# Fitting a nanobody to a charged patch on a DUF3168 protein

A surface crowded with charges is an awkward thing to bind. Every charged group that gets covered gives up some of its water and needs a partner in return, and a side chain that suits one neighbor may repel the next. The site in this case, on a DUF3168 domain-containing protein from Actinomyces sp., mixed lysine, arginine and glutamate across a helix and the loops that follow it.

Target sequence: MNAITQTRKLVQSRLREAELRAVDYEPDRLSTPQVVIGAGSPYLQQGETFSTDTLNLRLVCIAQNGPDYQVQRDIDEMIIKVTDVLAGIPQVQTYQVNAPMTLVAENFTAPAVEITTTITIERT

Starting nanobody: QVQLQESGGGLVQAGGSLRLSCVASGRSLEDDTVVWFRQAPGKERKFVAAIIDDILDYAESVKGRFTISRDNAKNTVHLQMNSLKPEDTAVYYCHSYDEYGFDEYWGKGTQVTVSS

Structure prediction before any mutation:
Amino acid sequence: MNAITQTRKLVQSRLREAELRAVDYEPDRLSTPQVVIGAGSPYLQQGETFSTDTLNLRLVCIAQNGPDYQVQRDIDEMIIKVTDVLAGIPQVQTYQVNAPMTLVAENFTAPAVEITTTITIERT
Amino acid sequence: QVQLQESGGGLVQAGGSLRLSCVASGRSLEDDTVVWFRQAPGKERKFVAAIIDDILDYAESVKGRFTISRDNAKNTVHLQMNSLKPEDTAVYYCHSYDEYGFDEYWGKGTQVTVSS
């Protein structure tokens, strides 16, 4: 298994340990609440050393629809849980929480927040 | 129909050992992530150990005492628990999910009781 896949699976596993439904695909039907693990931009960069690279992941945290006050609380709770998980992964260099948004797709809308993270990976 | 079945629980004295097994039917565990959780009475369910392909992950409280392993020929994941302590007393659950997190399954749990 390659280093990118290993890292994505590790992030997925750590989110699931925290009882967040983390998936590593773009679903055509959402199960909310949910965290979708995607590629960041840039996806892979040359790292600080010859044997390391930097992997950027994009975590789309999707909350259940509901009254505005409940959605705000649910989004903030997801932010804390996800960032706590990321802070506990030694290979994670940084993360950034973008402004909460409404995710709009062909067949649904949902409250969401994007969290990007930069992770050191080893190429061996 | 997919089923996960835990076994190997029981009563053991502190310092003893137990080996838990999680056997799947209706699905191969070979490409799944398999996780052991435990839940003590009145407490939240907690992560114990996971096997992610060939990556092993452990909760800090069990590192060095517990070992997770996979036997694909028997479609089984094991949790070897050594140097057991009374705080390890809990129901232990096997959980699996596929590579993408699409399908996920839970076992019914097996009781582990560690007496002092």

Residues are numbered sequentially along each chain, with no antibody scheme. All structures and binding effects here were computed, not measured, and may be mistaken.

In the starting model, the nanobody's CDR2 loop lay along the target helix, and its framework residues Phe37 and Phe47 rested against target Glu17. CDR3 reached across target Gln12, Arg16, Arg21, Asp24 and Tyr25. In each round, a script made one or more substitutions in the parent, meaning the best design up to that point.

## CDR2 and the tip of CDR3

In round 1, the predicted effect of p.Asp57Ile was weaker binding. Asp57, in CDR2, had formed a salt bridge with target Arg14 while sitting close to the like charge of target Glu17. Isoleucine removed both the attraction and the repulsion, and the variant could not be placed reliably on the target. The salt bridge was probably worth more than the repulsion cost.

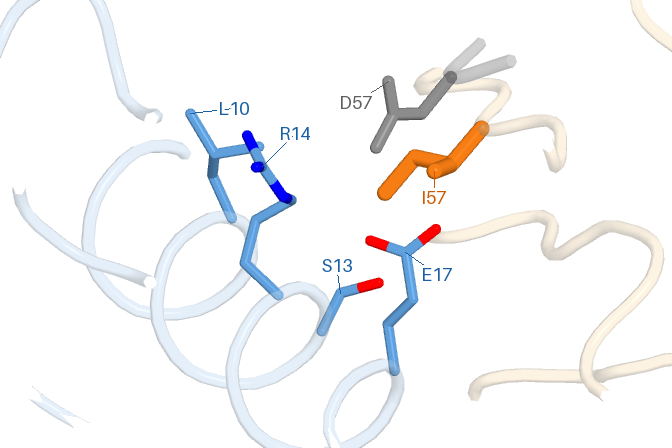
The p.Asp57Ile substitution near target Arg14 and Glu17, with the old side chain gray, the new one orange and target residues blue. Only one of the repeated predictions is pictured each time, with dashes for its possible hydrogen bonds; the text follows the consensus of the predictions, so the two can differ.

Round 2 produced a nanobody carrying p.Phe102Asn, which was predicted to outperform the parent. In CDR3, Phe102 had leaned on target Tyr25. Asn102 instead hydrogen bonded to the backbone of target Glu26 and Asp28, nestled against Pro27 and Asp28, and used its own backbone to bond with Arg21 and Arg29. A small amide seemed to suit this polar loop better than a ring, even though binder Asp103 came close to the like charge of target Asp28. This became the parent.

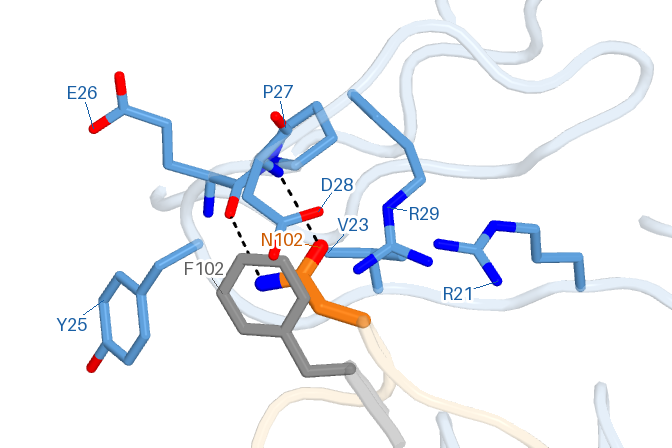
The p.Phe102Asn substitution beside target Arg21 and the loop from Tyr25 to Arg29.

The computed effect of p.Ile52Leu, in round 3, was favorable. Ile52 in CDR2 had touched target Ser13, whereas Leu52 lay against target Lys9, which also gained a hydrogen bond to the backbone of binder Glu99. Leucine branches farther from the backbone, which may have helped it meet the hydrocarbon stem of the lysine. The substitution was carried forward.

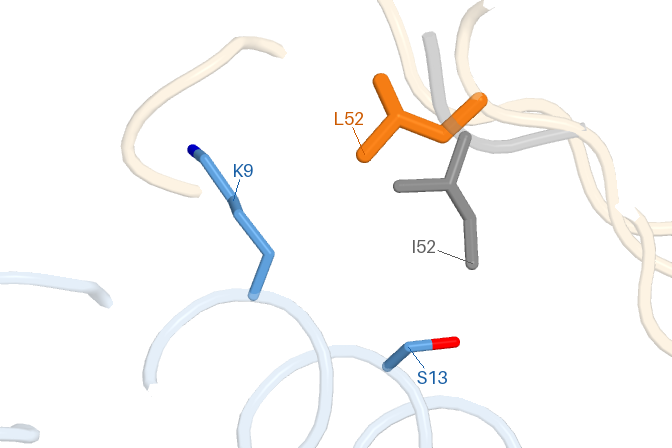
The p.Ile52Leu substitution with target Lys9 and Ser13.

Once p.Glu99Asp was made in round 4, the modelled interaction was badly undermined. This CDR3 position traded its backbone hydrogen bond to target Lys9 for a salt bridge with the same residue, and binder Asp103 moved clear of target Asp28. Both changes looked helpful on paper, so the contacts did not explain the loss.

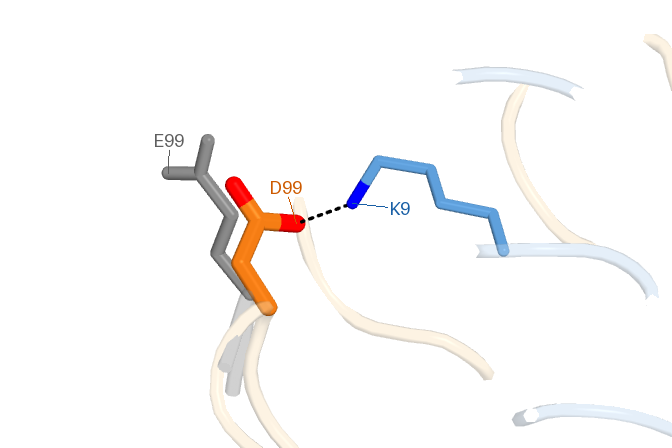
The p.Glu99Asp substitution next to target Lys9.

## The CDR3 tyrosines and position 57

Round 5 combined p.Tyr97Gln/p.Tyr100His/p.Asn102Glu/p.Glu104Tyr, all in CDR3, and the predicted result was weaker binding. Tyr97 had rested on target Gln12 and Arg16, while Gln97 hydrogen bonded to Arg16 and the Leu20 backbone. His100 and Glu102 only grazed the target, losing the hydrogen bonds of their predecessors. Tyr104 touched target Arg21 but could not replace the salt bridges from Glu104 to Arg16 and Arg21. The nanobody also shifted on the target, and no single substitution could be blamed.

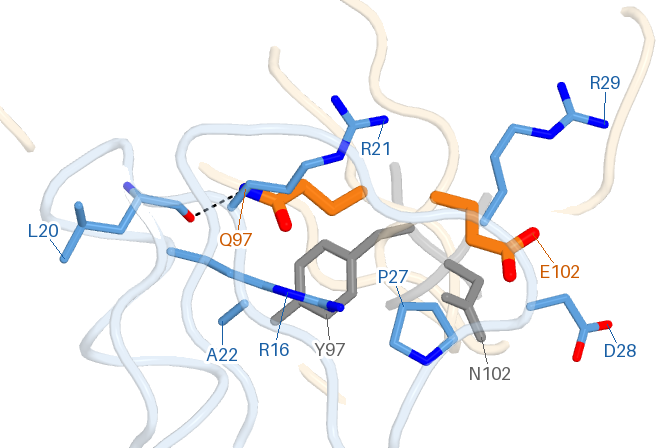
The p.Asn102Glu and p.Tyr97Gln substitutions among target Arg16, Leu20, Arg21, Pro27 and Asp28.

The round 6 variant, carrying p.Asp57Tyr, was predicted to fall far short of the parent. The salt bridge to target Arg14 was no longer possible, and no dependable binding arrangement emerged. A bulky, neutral ring was apparently a poor stand-in for the small acid.

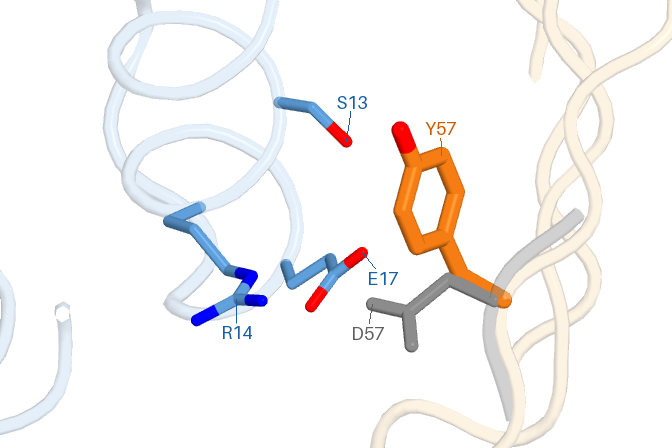
The p.Asp57Tyr variant laid onto the parent's pose, near target Ser13, Arg14 and Glu17.

In round 7, the predicted effect of p.Tyr100Asp was roughly neutral. Tyr100 had lain against target Tyr25 and made backbone hydrogen bonds to Gln12 and Asp24, whereas Asp100 merely brushed Arg16 and Val23. The nanobody shifted, losing several other contacts but bringing its Thr33 to target Arg16 and its Ala50 to target Glu17. Those gains may have offset the losses. The parent stayed as it was.

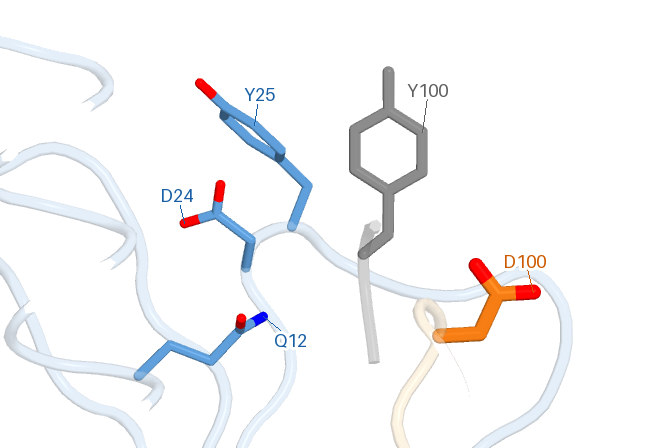
The p.Tyr100Asp substitution with target Gln12, Asp24 and Tyr25.

With p.Asp57Arg in place for round 8, the computed interaction was severely weakened. Reversing the charge won a salt bridge with target Glu17 but put a positive group beside target Arg14, the aspartate's former partner. Binder Asn102 also slipped from target Pro27 and Asp28 toward Tyr25. Of the neighboring target charges, Arg14 appeared to be the one to satisfy.

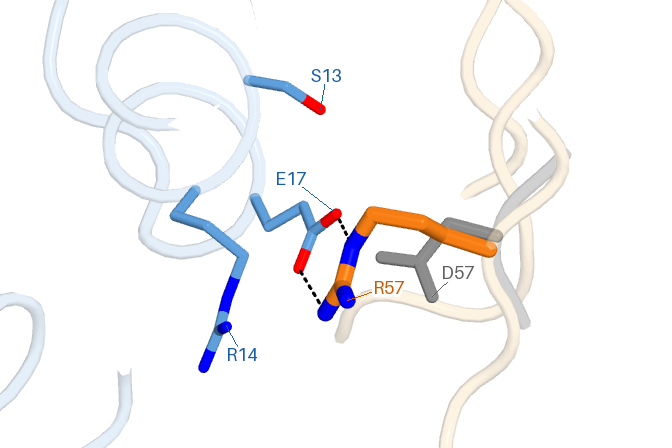
The p.Asp57Arg substitution near target Arg14 and Glu17.

The expected effect of p.Tyr100Trp in round 9 was weaker binding. Trp100 kept the tyrosine's contacts with target Gln12, Asp24 and Tyr25. Nearby, however, binder Asn102 let go of target Pro27 and Asp28 and hydrogen bonded to Tyr25. The larger ring may have exacted its cost by displacing the rest of the loop.

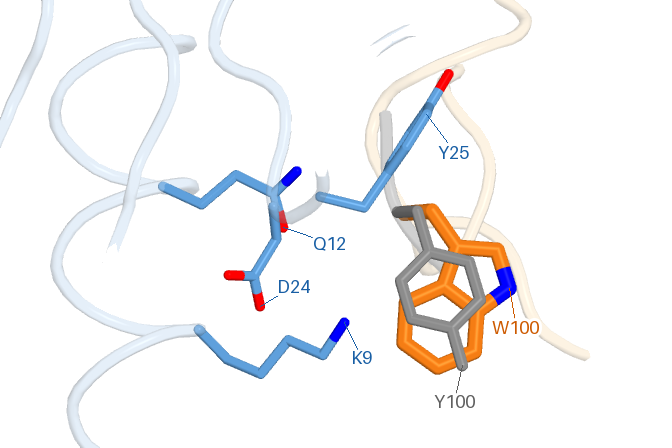
The p.Tyr100Trp substitution with target Lys9, Gln12, Asp24 and Tyr25.

Round 10 gave a nanobody with p.Tyr97Leu, predicted to underperform the parent by a wide margin. Leu97 still touched target Arg16 and bonded to it through the backbone, but lost the tyrosine's contact with Gln12. The pose shifted much as in round 7, and this time binder Phe37 also left target Glu17. A flat aromatic ring can lie broadly against arginine, and leucine was probably a poor substitute for that surface.

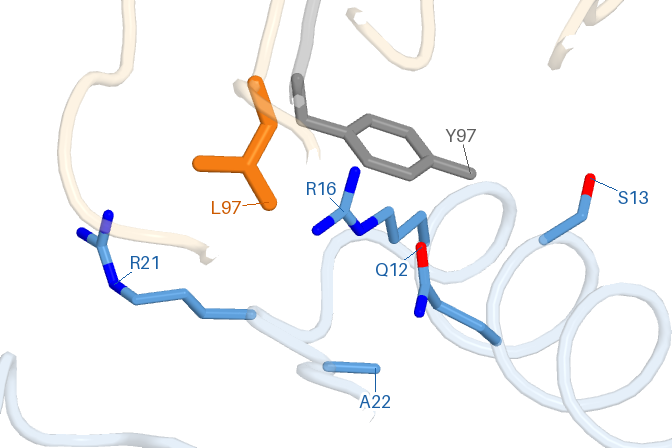
The p.Tyr97Leu substitution among target Gln12, Arg16 and Arg21.

## CDR3 along the target's arginines

For p.Leu56Ile/p.Glu99Asp/p.Gly101Arg/p.Glu104Asp, in round 11, the computed effect was favorable. Position 56 in CDR2 made no lasting target contact before or after. Asp99 left target Lys9 for a salt bridge with Arg16 and a backbone hydrogen bond to Tyr25. The backbone at position 101 switched from target Arg16 to Arg29, and Asp104 kept the salt bridge to Arg21 but not to Arg16. The nanobody shifted too, bringing its Thr33 and Ala50 onto the target helix while its Tyr97 and Tyr100 released target Gln12.

The whole set passed into the new parent, with no way to apportion credit. Notably, p.Glu99Asp alone had been strongly unfavorable in round 4, so its value seemed to depend on the surrounding loop and on which target charge it could reach.

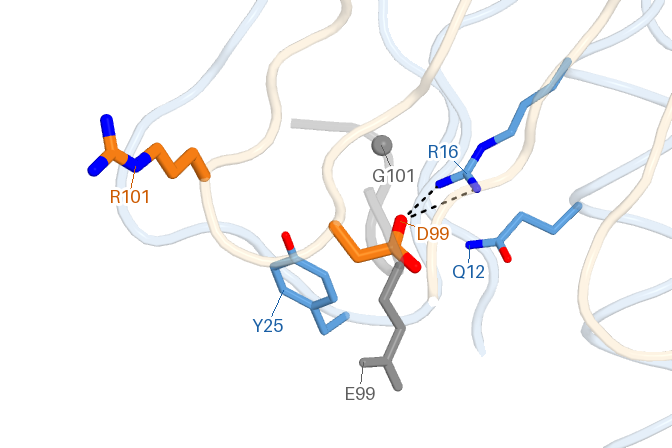
The p.Gly101Arg and p.Glu99Asp substitutions near target Gln12, Arg16 and Tyr25, with the old binder laid onto the new pose.

Once p.Tyr97Gln was made on its own in round 12, the predicted interaction was greatly weakened. Tyr97 had by then been lying against target Arg16 and Arg21 and hydrogen bonding to Arg21. Gln97 touched both arginines and bonded to Arg16 and the Ala22 backbone, but binder Phe37 again lost target Glu17. With leucine and glutamine both faring poorly, the ring itself seemed to matter.

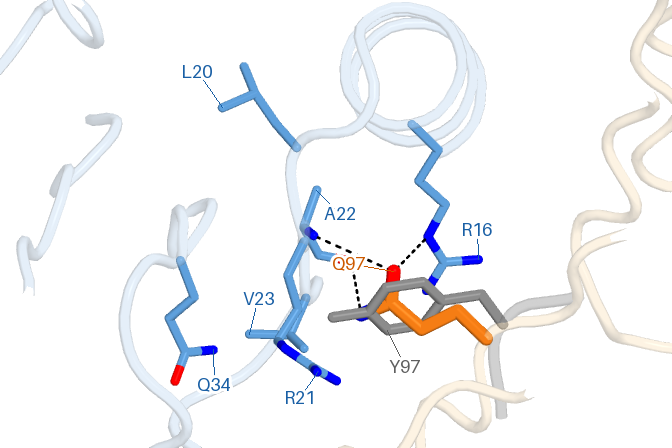
The p.Tyr97Gln substitution among target Arg16, Arg21 and Ala22.

Round 13 brought p.Asp32Glu/p.Leu52Ile/p.Ile56Leu/p.Asn102Asp, whose predicted effect was much weaker binding. No trustworthy pose was found. Positions 32, in CDR1, and 56 had not been in regular contact with the target, but Leu52 had covered target Lys9, and Asn102 had engaged Arg21, Pro27, Arg29 and Gln34. The set undid round 3 and removed the hydrogen bond donor from side chain 102, either of which could have contributed.

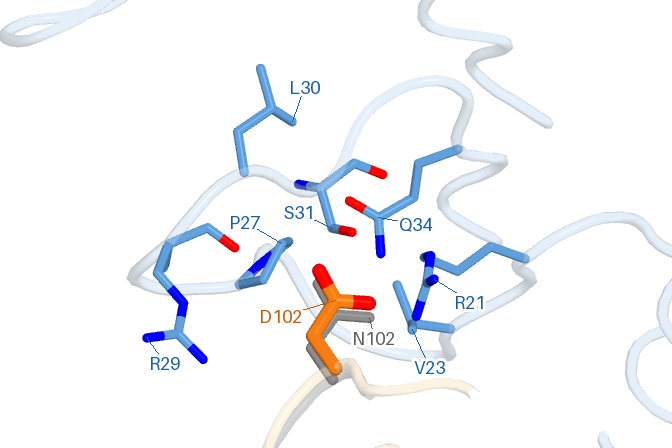
The p.Asn102Asp substitution laid onto the parent's pose, near target Arg21, Pro27, Arg29 and Gln34.

## The acidic side chains of CDR2 and CDR3

The nanobody of round 14, carrying p.Asp57Ser, was expected to bind less well than the parent. Serine hydrogen bonded to target Glu17 in place of repelling it, but gave up the salt bridge to Arg14, and binder Phe37 lost its contact with Glu17. Even a small polar residue did not appear to make up for the missing negative charge.

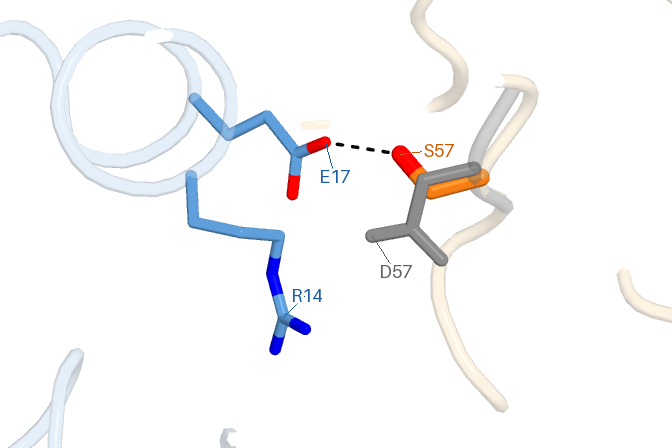
The p.Asp57Ser substitution with target Arg14 and Glu17.

In round 15, the modelled effect of p.Asp99Trp was strongly detrimental. Asp99 had paired with target Arg16 and made a backbone hydrogen bond to Tyr25, whereas the tryptophan variant had no convincing placement. Lost charge, added bulk or both could have been responsible.

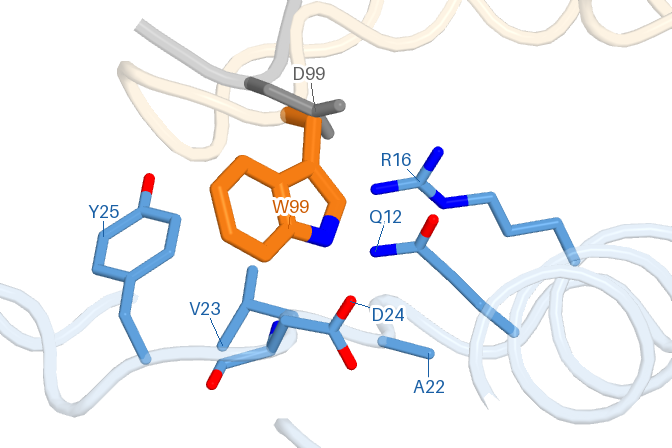
The p.Asp99Trp variant laid onto the parent's pose, near target Gln12, Arg16 and Tyr25.

After p.Ile55Gln/p.Tyr97Gln/p.Asp99Ile/p.Asp103Glu in round 16, the predicted interaction was badly eroded, and the pose was uncertain. Ile55 in CDR2 had offered a nonpolar surface to target Lys9 and Leu10, and Asp103 had formed a salt bridge with target Arg29. Both were altered, along with the ring and the acid that met target Arg16. Round 12 suggested that p.Tyr97Gln alone could cause a large drop, so little could be learned about the others.

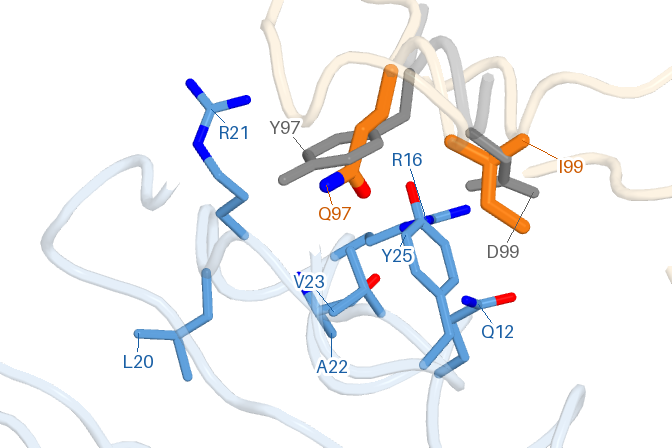
The p.Tyr97Gln and p.Asp99Ile substitutions laid onto the parent's pose, near target Arg16, Arg21 and Tyr25.

In round 17, p.Asp57Glu/p.Asp99Thr/p.Asn102Ser/p.Asp104Glu was predicted to give far weaker binding. The acids facing target Arg14 and Arg21 grew longer, the one facing Arg16 became neutral, and the amide beside target Pro27 shrank to a hydroxyl. Without a credible pose, these effects could not be separated.

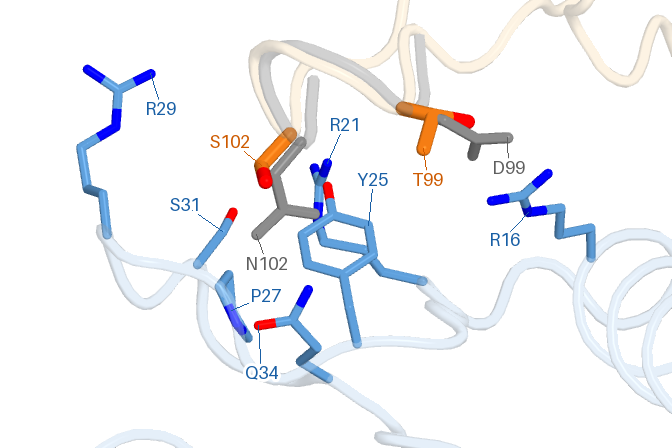
The p.Asn102Ser and p.Asp99Thr substitutions laid onto the parent's pose, near target Arg16, Tyr25, Pro27 and Arg29.

Round 18 yielded a variant with p.Leu52Glu/p.Asp57Tyr/p.Asn102His/p.Asp103Gln, predicted to trail the parent badly. It too could not be positioned with confidence. It lacked the acids that had paired with target Arg14 and Arg29, the leucine against Lys9 and the asparagine against Pro27. The result echoed p.Asp57Tyr alone in round 6, although any of the changes might have played a part.

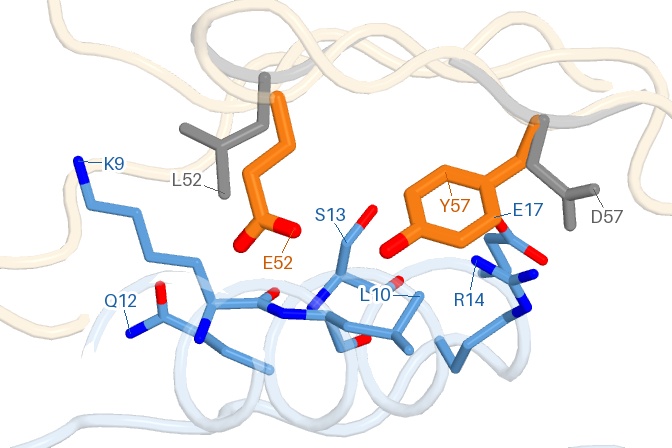
The p.Asp57Tyr and p.Leu52Glu substitutions laid onto the parent's pose, near target Lys9, Arg14 and Glu17.

## The interface as a whole

The best design was the one from round 11, carrying p.Ile52Leu/p.Leu56Ile/p.Glu99Asp/p.Gly101Arg/p.Phe102Asn/p.Glu104Asp. It was predicted to bind far better than the starting nanobody, with moderate confidence in the modelled interface.

Final nanobody: QVQLQESGGGLVQAGGSLRLSCVASGRSLEDDTVVWFRQAPGKERKFVAAILDDIIDYAESVKGRFTISRDNAKNTVHLQMNSLKPEDTAVYYCHSYDDYRNDDYWGKGTQVTVSS

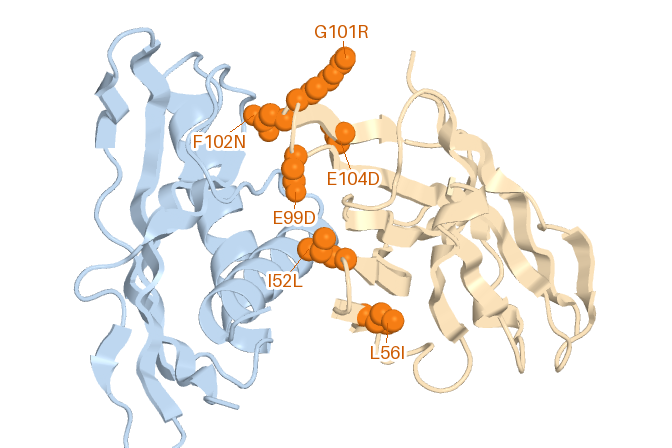
The final complex, with the target pale blue, the binder pale orange and the side chains that differ from the start as orange spheres.

The predictions favored a binder that answered this target's arginines with short acids. Binder Asp57 paired with target Arg14, and isoleucine, tyrosine, arginine and serine all did worse there, despite the aspartate's closeness to target Glu17. In CDR3, Asp99, Asp103 and Asp104 met target Arg16, Arg29 and Arg21 respectively. Support for Asp99 was specific to the final loop, and the other two were never tested singly.

Among uncharged side chains, the models preferred the tyrosine ring at binder position 97, against target Arg16 and Arg21, and asparagine over phenylalanine at 102, beside the polar target loop. Leucine was favored over isoleucine at 52, where it joined binder Ile55 and Asp53 around target Lys9. Binder Thr33, Phe37, Arg45, Phe47 and Ala50 completed the interface at target Arg16, Glu17 and Glu19, though none was varied.

The predictions argued against removing the negative charge at binder position 57, giving up the ring at 97, or putting tryptophan at 99 or 100, even though 100 tolerated aspartate. They also cautioned against judging a substitution by a new salt bridge or hydrogen bond alone: the favored designs were those in which the rest of the interface fitted around it.